A binder at this site on the Cupin type-2 domain-containing protein faces mixed chemistry: nonpolar strands lie beside a short helical stretch and loops rich in proline and charged residues. Covering nonpolar surface is generally favorable, but polar groups buried along with it need new partners to replace water.

Target sequence: MQIDPRTPTTKNPPEQFTGDVWLDPIASPRDEGQRMIVAKVRFAPGARTAWHSHALGQTLHITQGVAWVQPRGQEKVEATAGQTLYCPPGEEHWHGATPDSFMEHIAMLDAADDPATTTTWLEHVNDEDYRAVLRPPG

Starting nanobody (VHH): QLQLVESGGGLVQAGGSMRLSCAASGTIIHYFMGWHRQAPGKQRELVAKILGGRTDYDDSVKGRFTISRDNTKNTVYLQMNSLKVEDTAVYYCAALDVFINGGYYWGQGTQVTVSS

In silico complex, binder last:
């Protein structure tokens, strides 16, 4: 068993995010056969990812605040602290905080064999799309 | 920003051995690490890569080269055995952030010259 050295918080790049977003690494592959990638990600109010997809899918667990999430071609939905979201391999989506509060989640995914293909980043989410109507509860 | 410094290059006779080292300025736990090389007049090519316990090698070096990493020393190694004249190149240490696909961090390179 090892206690890892502290890793500095990084600010996520504006090419892939709108607004202020910070990442803290939690886990990366260590030993043969492992692919696990885990990070804590914090979004300032109004901040969000660009549209993107993951080659091997992604699980998000919301730890603080309220997340807005939209799969491509579907209406935006809301998830709150304690909820878990699963994005299947290849599904394009975005997620972020609401305009009024910070949001924090744990991101969990598997590294692709070619790490550059793990995540495919697409276009930014403009303010009109970001503020579009939420899917009614159902 | 992660900084990488290679060492251990130089002149060696064909059939000889050499070990390259790459010292990183911080923890490498969350980086995919590798060695690349560039021969005169050629494109830079991947030689070996390591993430977690998984290693992969270019076919031209399999069985002769071994990549390893020491996360406690933030250092990556390339052990090169049975060196051939064709292995003459500048060798670069490379790091790719596991979480953010922002491109490779590169060292300055170290020259390896294999003489017949």
């Amino acid at each position: 068993m090892q206690i890892d050295p502290r890793t500095p918080t990084t600010k996520n790049p504006p090419e892939q995010f709108t607004g202020d977003v910070w990442l803290d690494p939690i886990a990366s592959p260590r030993d043969e056969g492992q692919r696990m990638i885990v990070a804590k990600v914090r979004f300032a109010p109004g901040a969000r990812t660009a549209w993107h997809s993951h080659a091997l899918g992604q699980t998000l667990h919301i730890t603080q605040g309220v997340a807005w999430v939209q799969p491509r071609g579907q209406e935006k939905v809301e998830a709150t602290a304690g909820q878990t979201l699963y994005c299947p391999p290849g599904e394009e989506h975005w997620h972020g905080a609401t305009p009024d509060s910070f949001m924090e989640h744990i991101a969990m995914l598997d590294a692709a064999d070619d790490p550059a293909t793990t995540t495919t980043w697409l276009e930014h989410v403009n303010d009109e799309d970001y503020r579009a109507v939420l899917r009614p509860p159902g | 920003q992660l900084q990488l410094v290679e060492s251990g290059g130089g002149l060696v006779q064909a059939g000889g051995s050499m070990r390259l080292s790459c010292a990183a300025s911080g923890t490498i736990i969350h980086y995919f690490m590798g060695w690349h090389r560039q021969a005169p007049g050629k494109q830079r090519e991947l030689v070996a890569k390591i993430l977690g316990g998984r290693t992969d090698y270019d076919d031209s070096v399999k069985g002769r080269f071994t990549i390893s990493r020491d996360n406690t020393k933030n250092t990556v190694y390339l052990q090169m055995n049975s060196l051939k004249v064709e292995d003459t190149a500048v060798y670069y240490c490379a790091a790719l952030d596991v979480f953010i696909n922002g491109g490779y961090y590169w060292g300055q390179g170290t020259q390896v010259t294999v003489s017949s």

All structures and binding outcomes here are computed predictions; none comes from an experiment. Numbering runs sequentially along each chain, and residues belong to the binder unless marked as the target's. Each round modifies the baseline, the best design so far.

## Round 1: CDR1 and CDR3

Thr27Phe, Phe32Ile and Leu96Pro together are predicted to impair binding. Phe27 rests against target Thr7 and Pro8, where threonine only grazed that loop, but Ile32 nearly loses the old ring's contact with target Pro115, which Pro96 still meets. The binder shifts, and Ile29 and His30 give up packing against target Arg30, Ala27 and Ser28.

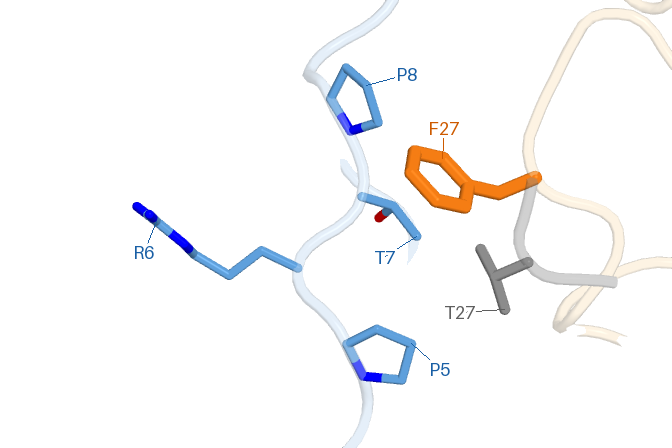
Thr27Phe is shown near target Pro5, Thr7 and Pro8, with the old side chain gray, the new one orange and target residues blue. These views use one predicted model apiece and draw its polar contacts as dashes; the text goes by what most predictions agree on, which may be fewer bonds.

## Round 2: All three loops

The combination of Thr27Asp, Leu51Val, Gly52Tyr and Ile100Thr is predicted to impair binding. In CDR2, Val51 trades target Pro29 for Pro115, while Tyr52 spreads across target Pro29, Arg35, Ala111 and Asp113. Thr100 loses target Pro13 but forms a backbone hydrogen bond to target Trp121, and Asp27 stays peripheral. The contacts do not readily explain the loss.

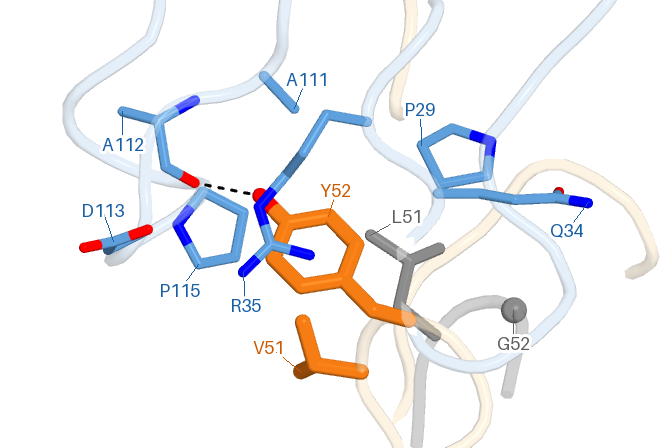
Gly52Tyr and Leu51Val appear with target Pro29, Arg35, Asp113 and Pro115.

## Round 3: Positions 54 and 100

Arg54Asn and Ile100Met leave predicted binding about the same. Asn54 hydrogen bonds to the backbone of target Gly33 and Gln34, giving up both a salt bridge with target Asp113 and a likely repulsion from target Arg35. Met100 reaches target Pro115, Ala116 and Thr119 instead of Pro13. Gains and losses may cancel.

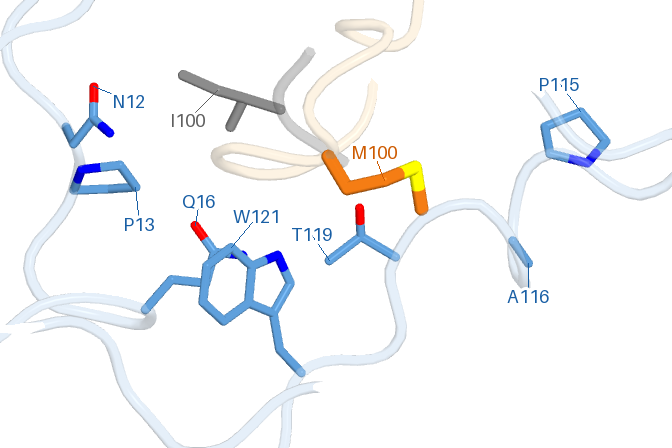
Ile100Met is drawn among target Pro13, Gln16, Pro115 and Trp121.

## Round 4: Position 32 and CDR3

With Phe32Leu, Ile100Pro, Gly102Ser and Gly103Pro, predicted binding is essentially unchanged. Leu32 keeps target Pro115 and adds Ala116. Pro100 meets target Phe17 and Leu23, Pro103 takes over the contact with target Pro13, and Ser102 only skims the surface. Nonpolar contact is rearranged without evident benefit.

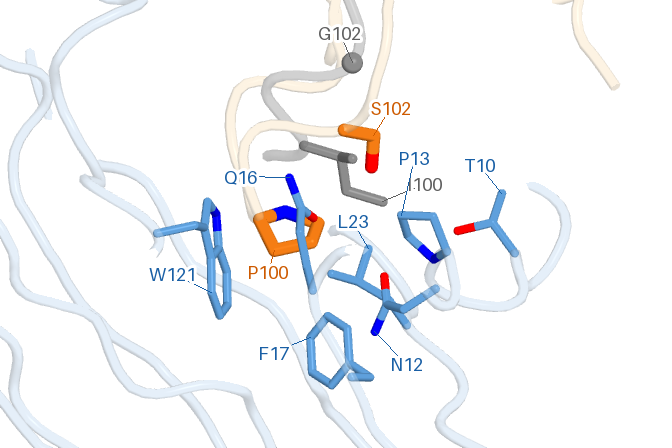
Ile100Pro and Gly102Ser are shown with target Pro13, Phe17, Leu23 and Trp121.

## Round 5: Positions 32, 53, 54 and 96

Phe32His, Gly53Glu, Arg54Ser and Leu96Pro are predicted to impair binding. His32 and Pro96 stay against target Pro115, though the binder changes its placement. Ser54 loses the salt bridge, and Glu53 lies near target Arg30 and Asp31 without a firm partner. A more negative CDR2 may be a poor match for target Asp31, Glu32 and Asp113.

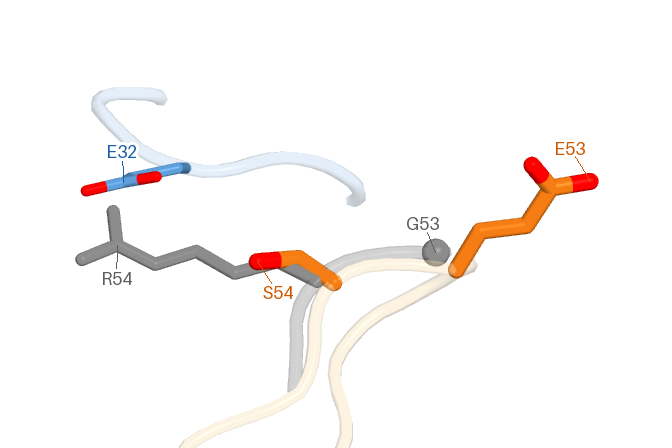
Arg54Ser and Gly53Glu appear near target Glu32, with the old binder overlaid on the new pose.

## Round 6: Smaller side chains

Introducing Thr27Ala, Phe32Leu and Leu51Val is predicted to impair binding. Leu32 retains target Pro115, but Ala27 makes no lasting contact, and Val51 scarcely reaches target Pro29, which leucine covered. Val98 also leaves target Ile37. Thinner nonpolar packing at these spots is a plausible cause.

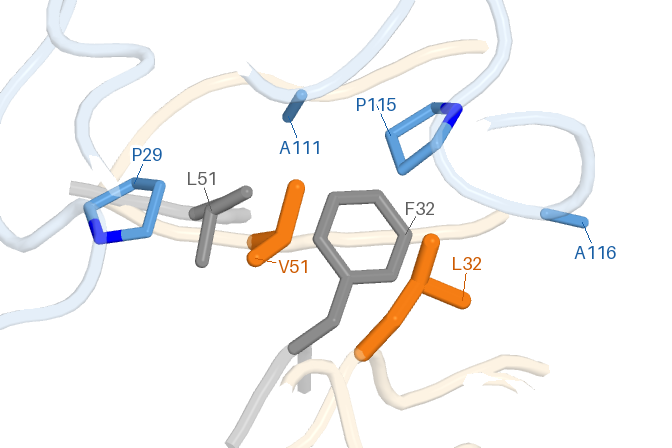
Phe32Leu and Leu51Val are drawn with target Pro29, Ala111, Pro115 and Ala116.

## Round 7: Positions 53 and 98

Gly53Glu paired with Val98Tyr is predicted to impair binding. Tyr98 keeps target Ile37 and adds Ala111 and Pro115, while His30 loses its packing against target Ser28. Glu53 again sits loosely by target Arg30 and Asp31. Either the added charge or the bulky ring could be responsible.

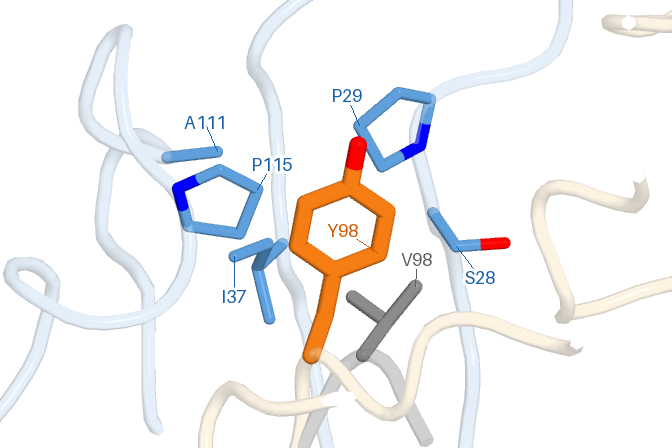
Val98Tyr is shown among target Ser28, Ile37, Ala111 and Pro115.

## Round 8: Positions 32, 98 and 100

Phe32Ala, Val98Ile and Ile100Tyr are predicted to improve binding, and this design replaces the starting nanobody as the baseline. Where isoleucine met only target Pro13, Tyr100 also lies against target Thr10, Asn12, Phe17 and Leu23. Its side chain hydrogen bonds to target Thr10, and its backbone to target Gln16 and Trp121. A ring with a polar tip seems well suited to this mixed surface. The other mutations may contribute too: Ile98 adds target Ser28 to Ile37, and Ala32 keeps target Pro115 with much less bulk.

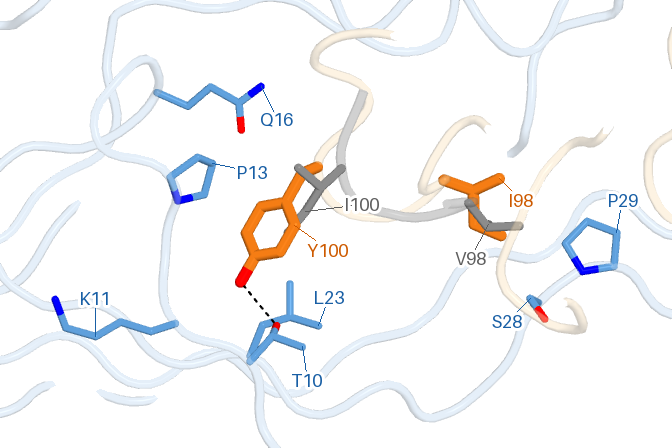
Ile100Tyr and Val98Ile appear with target Thr10, Pro13, Leu23 and Ser28.

## Round 9: Neighbors in CDR2

Together, Leu51Phe and Gly52Ala are predicted to improve binding, and both join the baseline. Phe51 keeps target Pro29 and Pro115 and adds Ala111; aromatic faces often pair well with proline rings. Ala52 turns glycine's glancing approach into packing against target Pro29 and a hydrogen bond between its backbone and that of target Glu32. Its methyl group may also steady the loop.

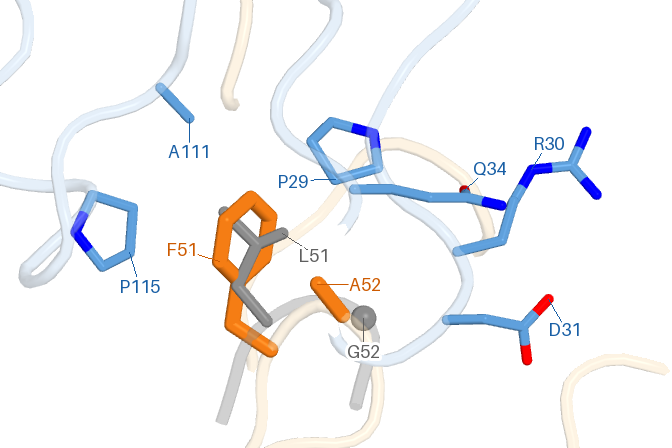
Leu51Phe and Gly52Ala are drawn beside target Pro29, Ala111 and Pro115.

## Round 10: Larger side chains

Ala32Leu, Ala52Arg and Asn101Trp are predicted to impair binding severely. Leu32 moves from target Pro115 to Ala116, and Arg52 exchanges the backbone bond with target Glu32 for a bond to target Pro29. Trp101 loses asparagine's hydrogen bond to target Pro115 and its packing against Ala116 and Thr119. The whole binder shifts, suggesting that the added bulk does not fit.

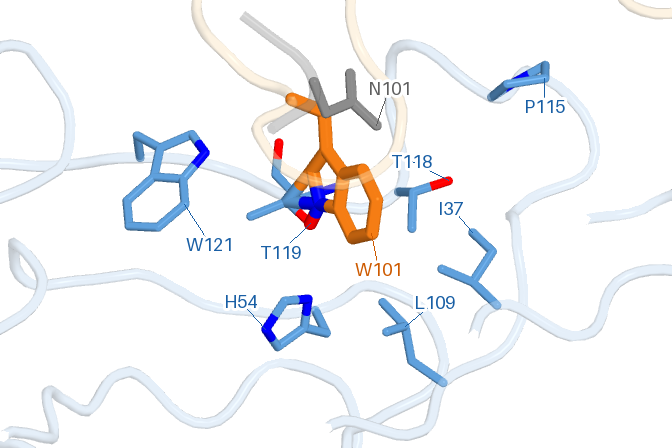
Asn101Trp is shown with target Pro115, Thr118, Thr119 and Trp121.

## Round 11: Positions 56, 101 and 102

Predicted binding holds about level after Asp56Thr, Asn101Ser and Gly102Ile, so the baseline stands. Position 56 stays off the interface. Ser101 preserves the hydrogen bond to the backbone of target Pro115 but sheds asparagine's packing, perhaps offsetting what Ile102 gains against target Pro13 and Gln16.

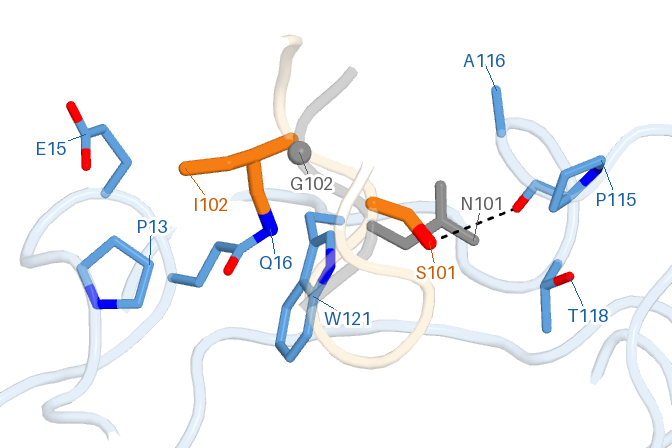
Asn101Ser and Gly102Ile appear near target Pro13, Gln16 and Pro115.

## Round 12: Positions 51, 52 and 100

The set Phe51His, Ala52Gln and Tyr100Met is predicted to impair binding greatly. His51 replaces phenylalanine's packing with a hydrogen bond to the backbone of target Pro29, and Gln52 adds bonds along the same loop. Met100 loses target Thr10, Phe17 and Leu23. New polar contacts apparently cannot make up for the lost packing.

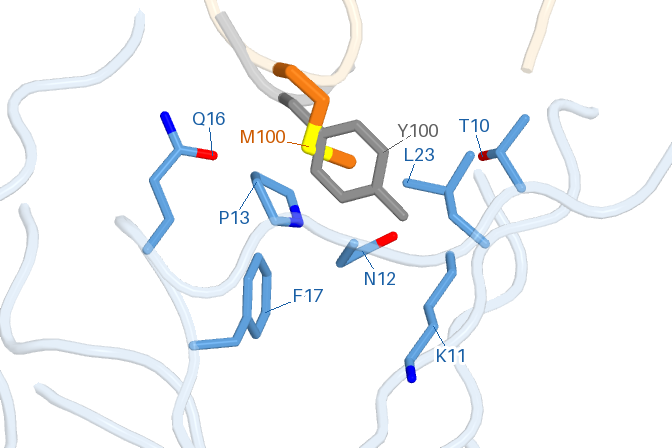
Tyr100Met is drawn among target Thr10, Asn12, Pro13, Phe17 and Leu23.

## Round 13: CDR2 and CDR3

Phe51Tyr, Ala52Val, Leu96Ile and Tyr100Arg are predicted to impair binding sharply. Tyr51 loses target Ala111, Val52 loses the backbone bond with target Glu32, and Ile96 withdraws from target Pro115 and Ala116. Arg100 still hydrogen bonds to target Thr10 but no longer covers Pro13 or Phe17. With losses at every mutated position, no single cause stands out.

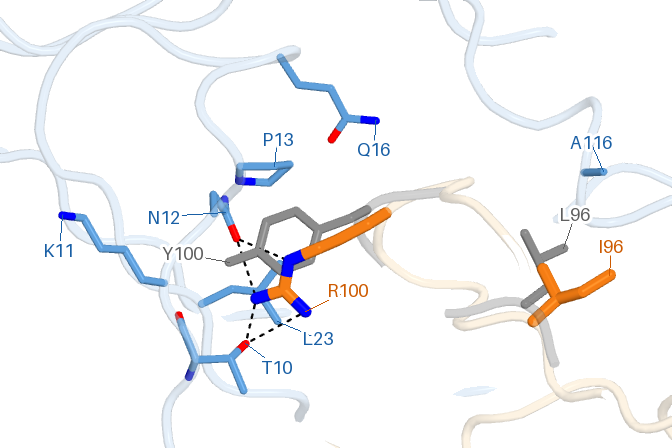
Tyr100Arg and Leu96Ile are shown with target Thr10, Asn12, Leu23 and Ala116.

## Round 14: Positions 97 and 99

Asp97Pro and Phe99Leu make little difference to predicted binding, and the baseline stays. Position 97 has no stable contact before or after. Leu99 meets the same target strand residues as phenylalanine (Leu23, Pro25, Ile37 and Ala39), suggesting that this nonpolar patch does not require a ring.

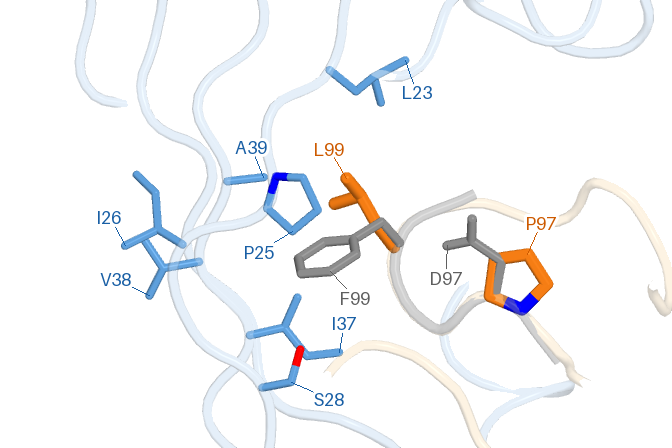
Phe99Leu and Asp97Pro appear with target Leu23, Pro25, Ile37 and Ala39.

## Round 15: CDR1 and CDR2

Combining Ile29Val, Phe51Ile and Arg54Ser is predicted to impair binding by a wide margin. Val29 falls short of target Asp4 and Pro5, Ile51 loses target Ala111, and Ser54 cannot form the salt bridge with target Asp113. Ala52 also loses its backbone bond with target Glu32. Smaller side chains seem to loosen both loops.

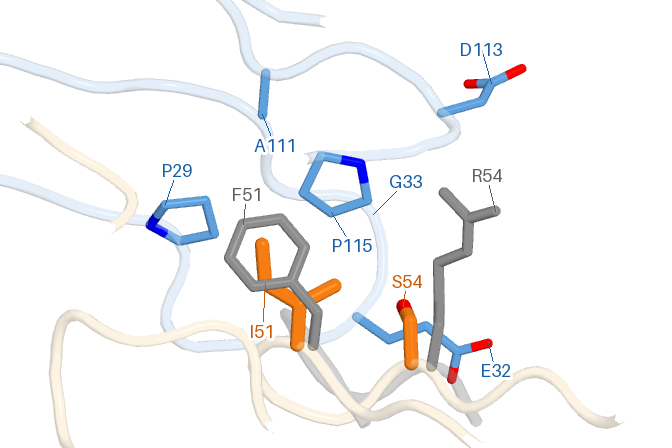
Phe51Ile and Arg54Ser are drawn near target Pro29, Glu32, Ala111 and Asp113.

## Round 16: Around Tyr100

Phe99Leu, Asn101Ser, Gly102Ile and Gly103Thr are predicted to improve binding, and all enter the baseline. Leu99 now sits against target Ile37 and Leu109, with a backbone hydrogen bond to target Thr119. Ser101 bonds to the target backbone at Thr118 and Thr119 as well as Pro115. Ile102 covers target Gln16 and Trp121, where glycine offered little, while Thr103 makes no stable contact.

The first three mutations appeared in the neutral rounds 11 and 14. They may need one another, or Thr103 may reshape the loop; these rounds cannot separate the two explanations.

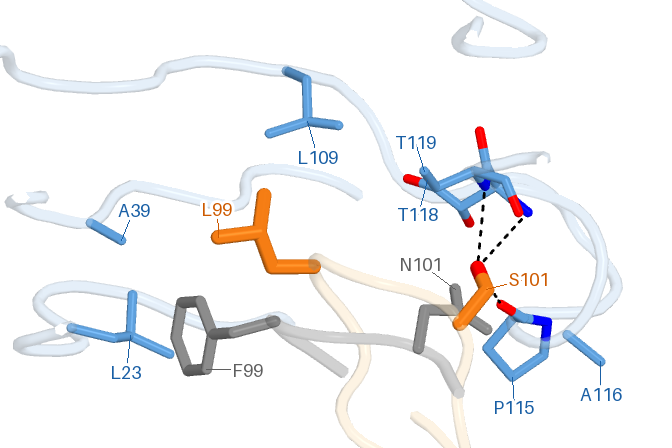
Phe99Leu and Asn101Ser are shown with target Leu109, Pro115, Thr118 and Thr119.

## Round 17: Positions 99, 102 and 105

Leu99Tyr, Ile102Leu and Tyr105Trp are predicted to impair binding heavily. Tyr99 hydrogen bonds to the backbone of target Ala27 and Val38 but gives up target Leu109 and Thr119. Leu102 keeps isoleucine's partners, and Trp105 loses a faint contact with target Thr10. Since phenylalanine was tolerated at 99, burying the hydroxyl may be costly, though the contacts hardly explain so large a drop.

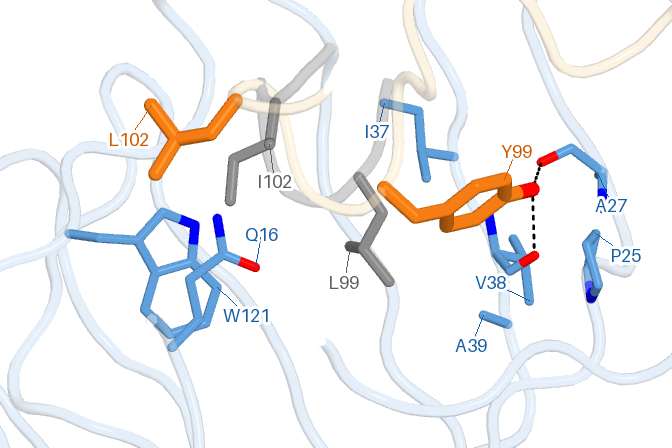
Leu99Tyr and Ile102Leu appear with target Gln16, Ala27, Ile37, Val38 and Trp121.

## Round 18: Three reversions and a proline

Ala52Gly, Leu99Phe, Tyr100Pro and Ser101Asn together are predicted to impair binding. Phe99 covers more strand surface but loses the backbone bond to target Thr119, and Gly52 loses the one to target Glu32. Pro100 keeps target Phe17 without the hydrogen bond to target Asn12, and Asn101 leaves the target's helical stretch for Pro13 and Gln16. The lost hydrogen bonds plausibly outweigh the extra packing.

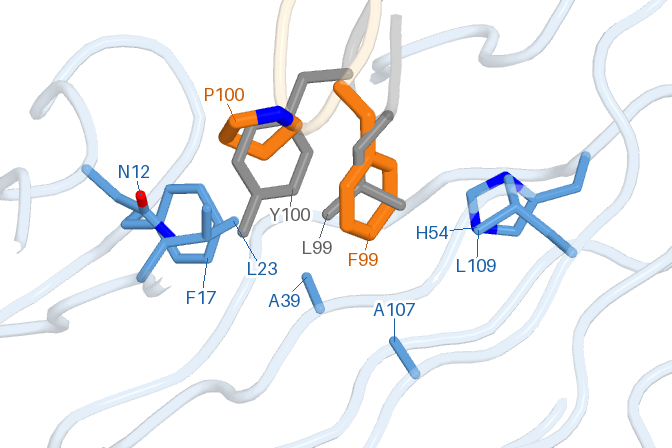
Leu99Phe and Tyr100Pro are drawn among target Asn12, Phe17, Leu23 and Leu109.

## What the predictions favor

The best design comes from round 16 and is predicted to bind far better than the start, with a confidently modelled interface. It carries Phe32Ala, Leu51Phe, Gly52Ala, Val98Ile, Phe99Leu, Ile100Tyr, Asn101Ser, Gly102Ile and Gly103Thr.

Final sequence: QLQLVESGGGLVQAGGSMRLSCAASGTIIHYAMGWHRQAPGKQRELVAKIFAGRTDYDDSVKGRFTISRDNTKNTVYLQMNSLKVEDTAVYYCAALDILYSITYYWGQGTQVTVSS

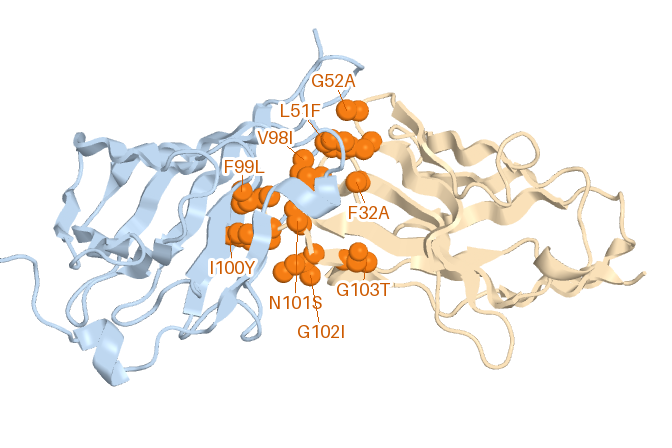
The whole final complex shows the target in pale blue, the binder in pale orange and the side chains that differ from the start as orange spheres.

Because mutations always came in groups, preferences at single positions are inferences. In CDR3, the predictions favor aliphatic side chains on nonpolar surface: Leu96 against target Pro115 and Ala116, Ile98 and Leu99 around target Ile37, and Ile102 beside target Trp121. Between them, they favor Tyr100, which combines packing on target Phe17 with a hydrogen bond to target Asn12, and a small donor, Ser101, for the target backbone.

In CDR2, they favor a nonpolar ring at 51 spanning target Pro29 and Pro115, and alanine at 52 with its backbone paired to target Glu32. Lys49 and Arg54 form salt bridges with target Asp114 and Asp113, although asparagine at 54 was tolerated. In CDR1, Ile29 meets target Asp4, His30 hydrogen bonds to target Thr7 and Ser28, and alanine suffices at 32.

The predictions disfavor combinations that include glutamate at 53, serine at 54, tyrosine at 98 or 99, tryptophan at 101, or replacements for Phe51, Ala52 and Tyr100. Overall, they favor side chains that fit closely while preserving the backbone hydrogen bonds across the interface.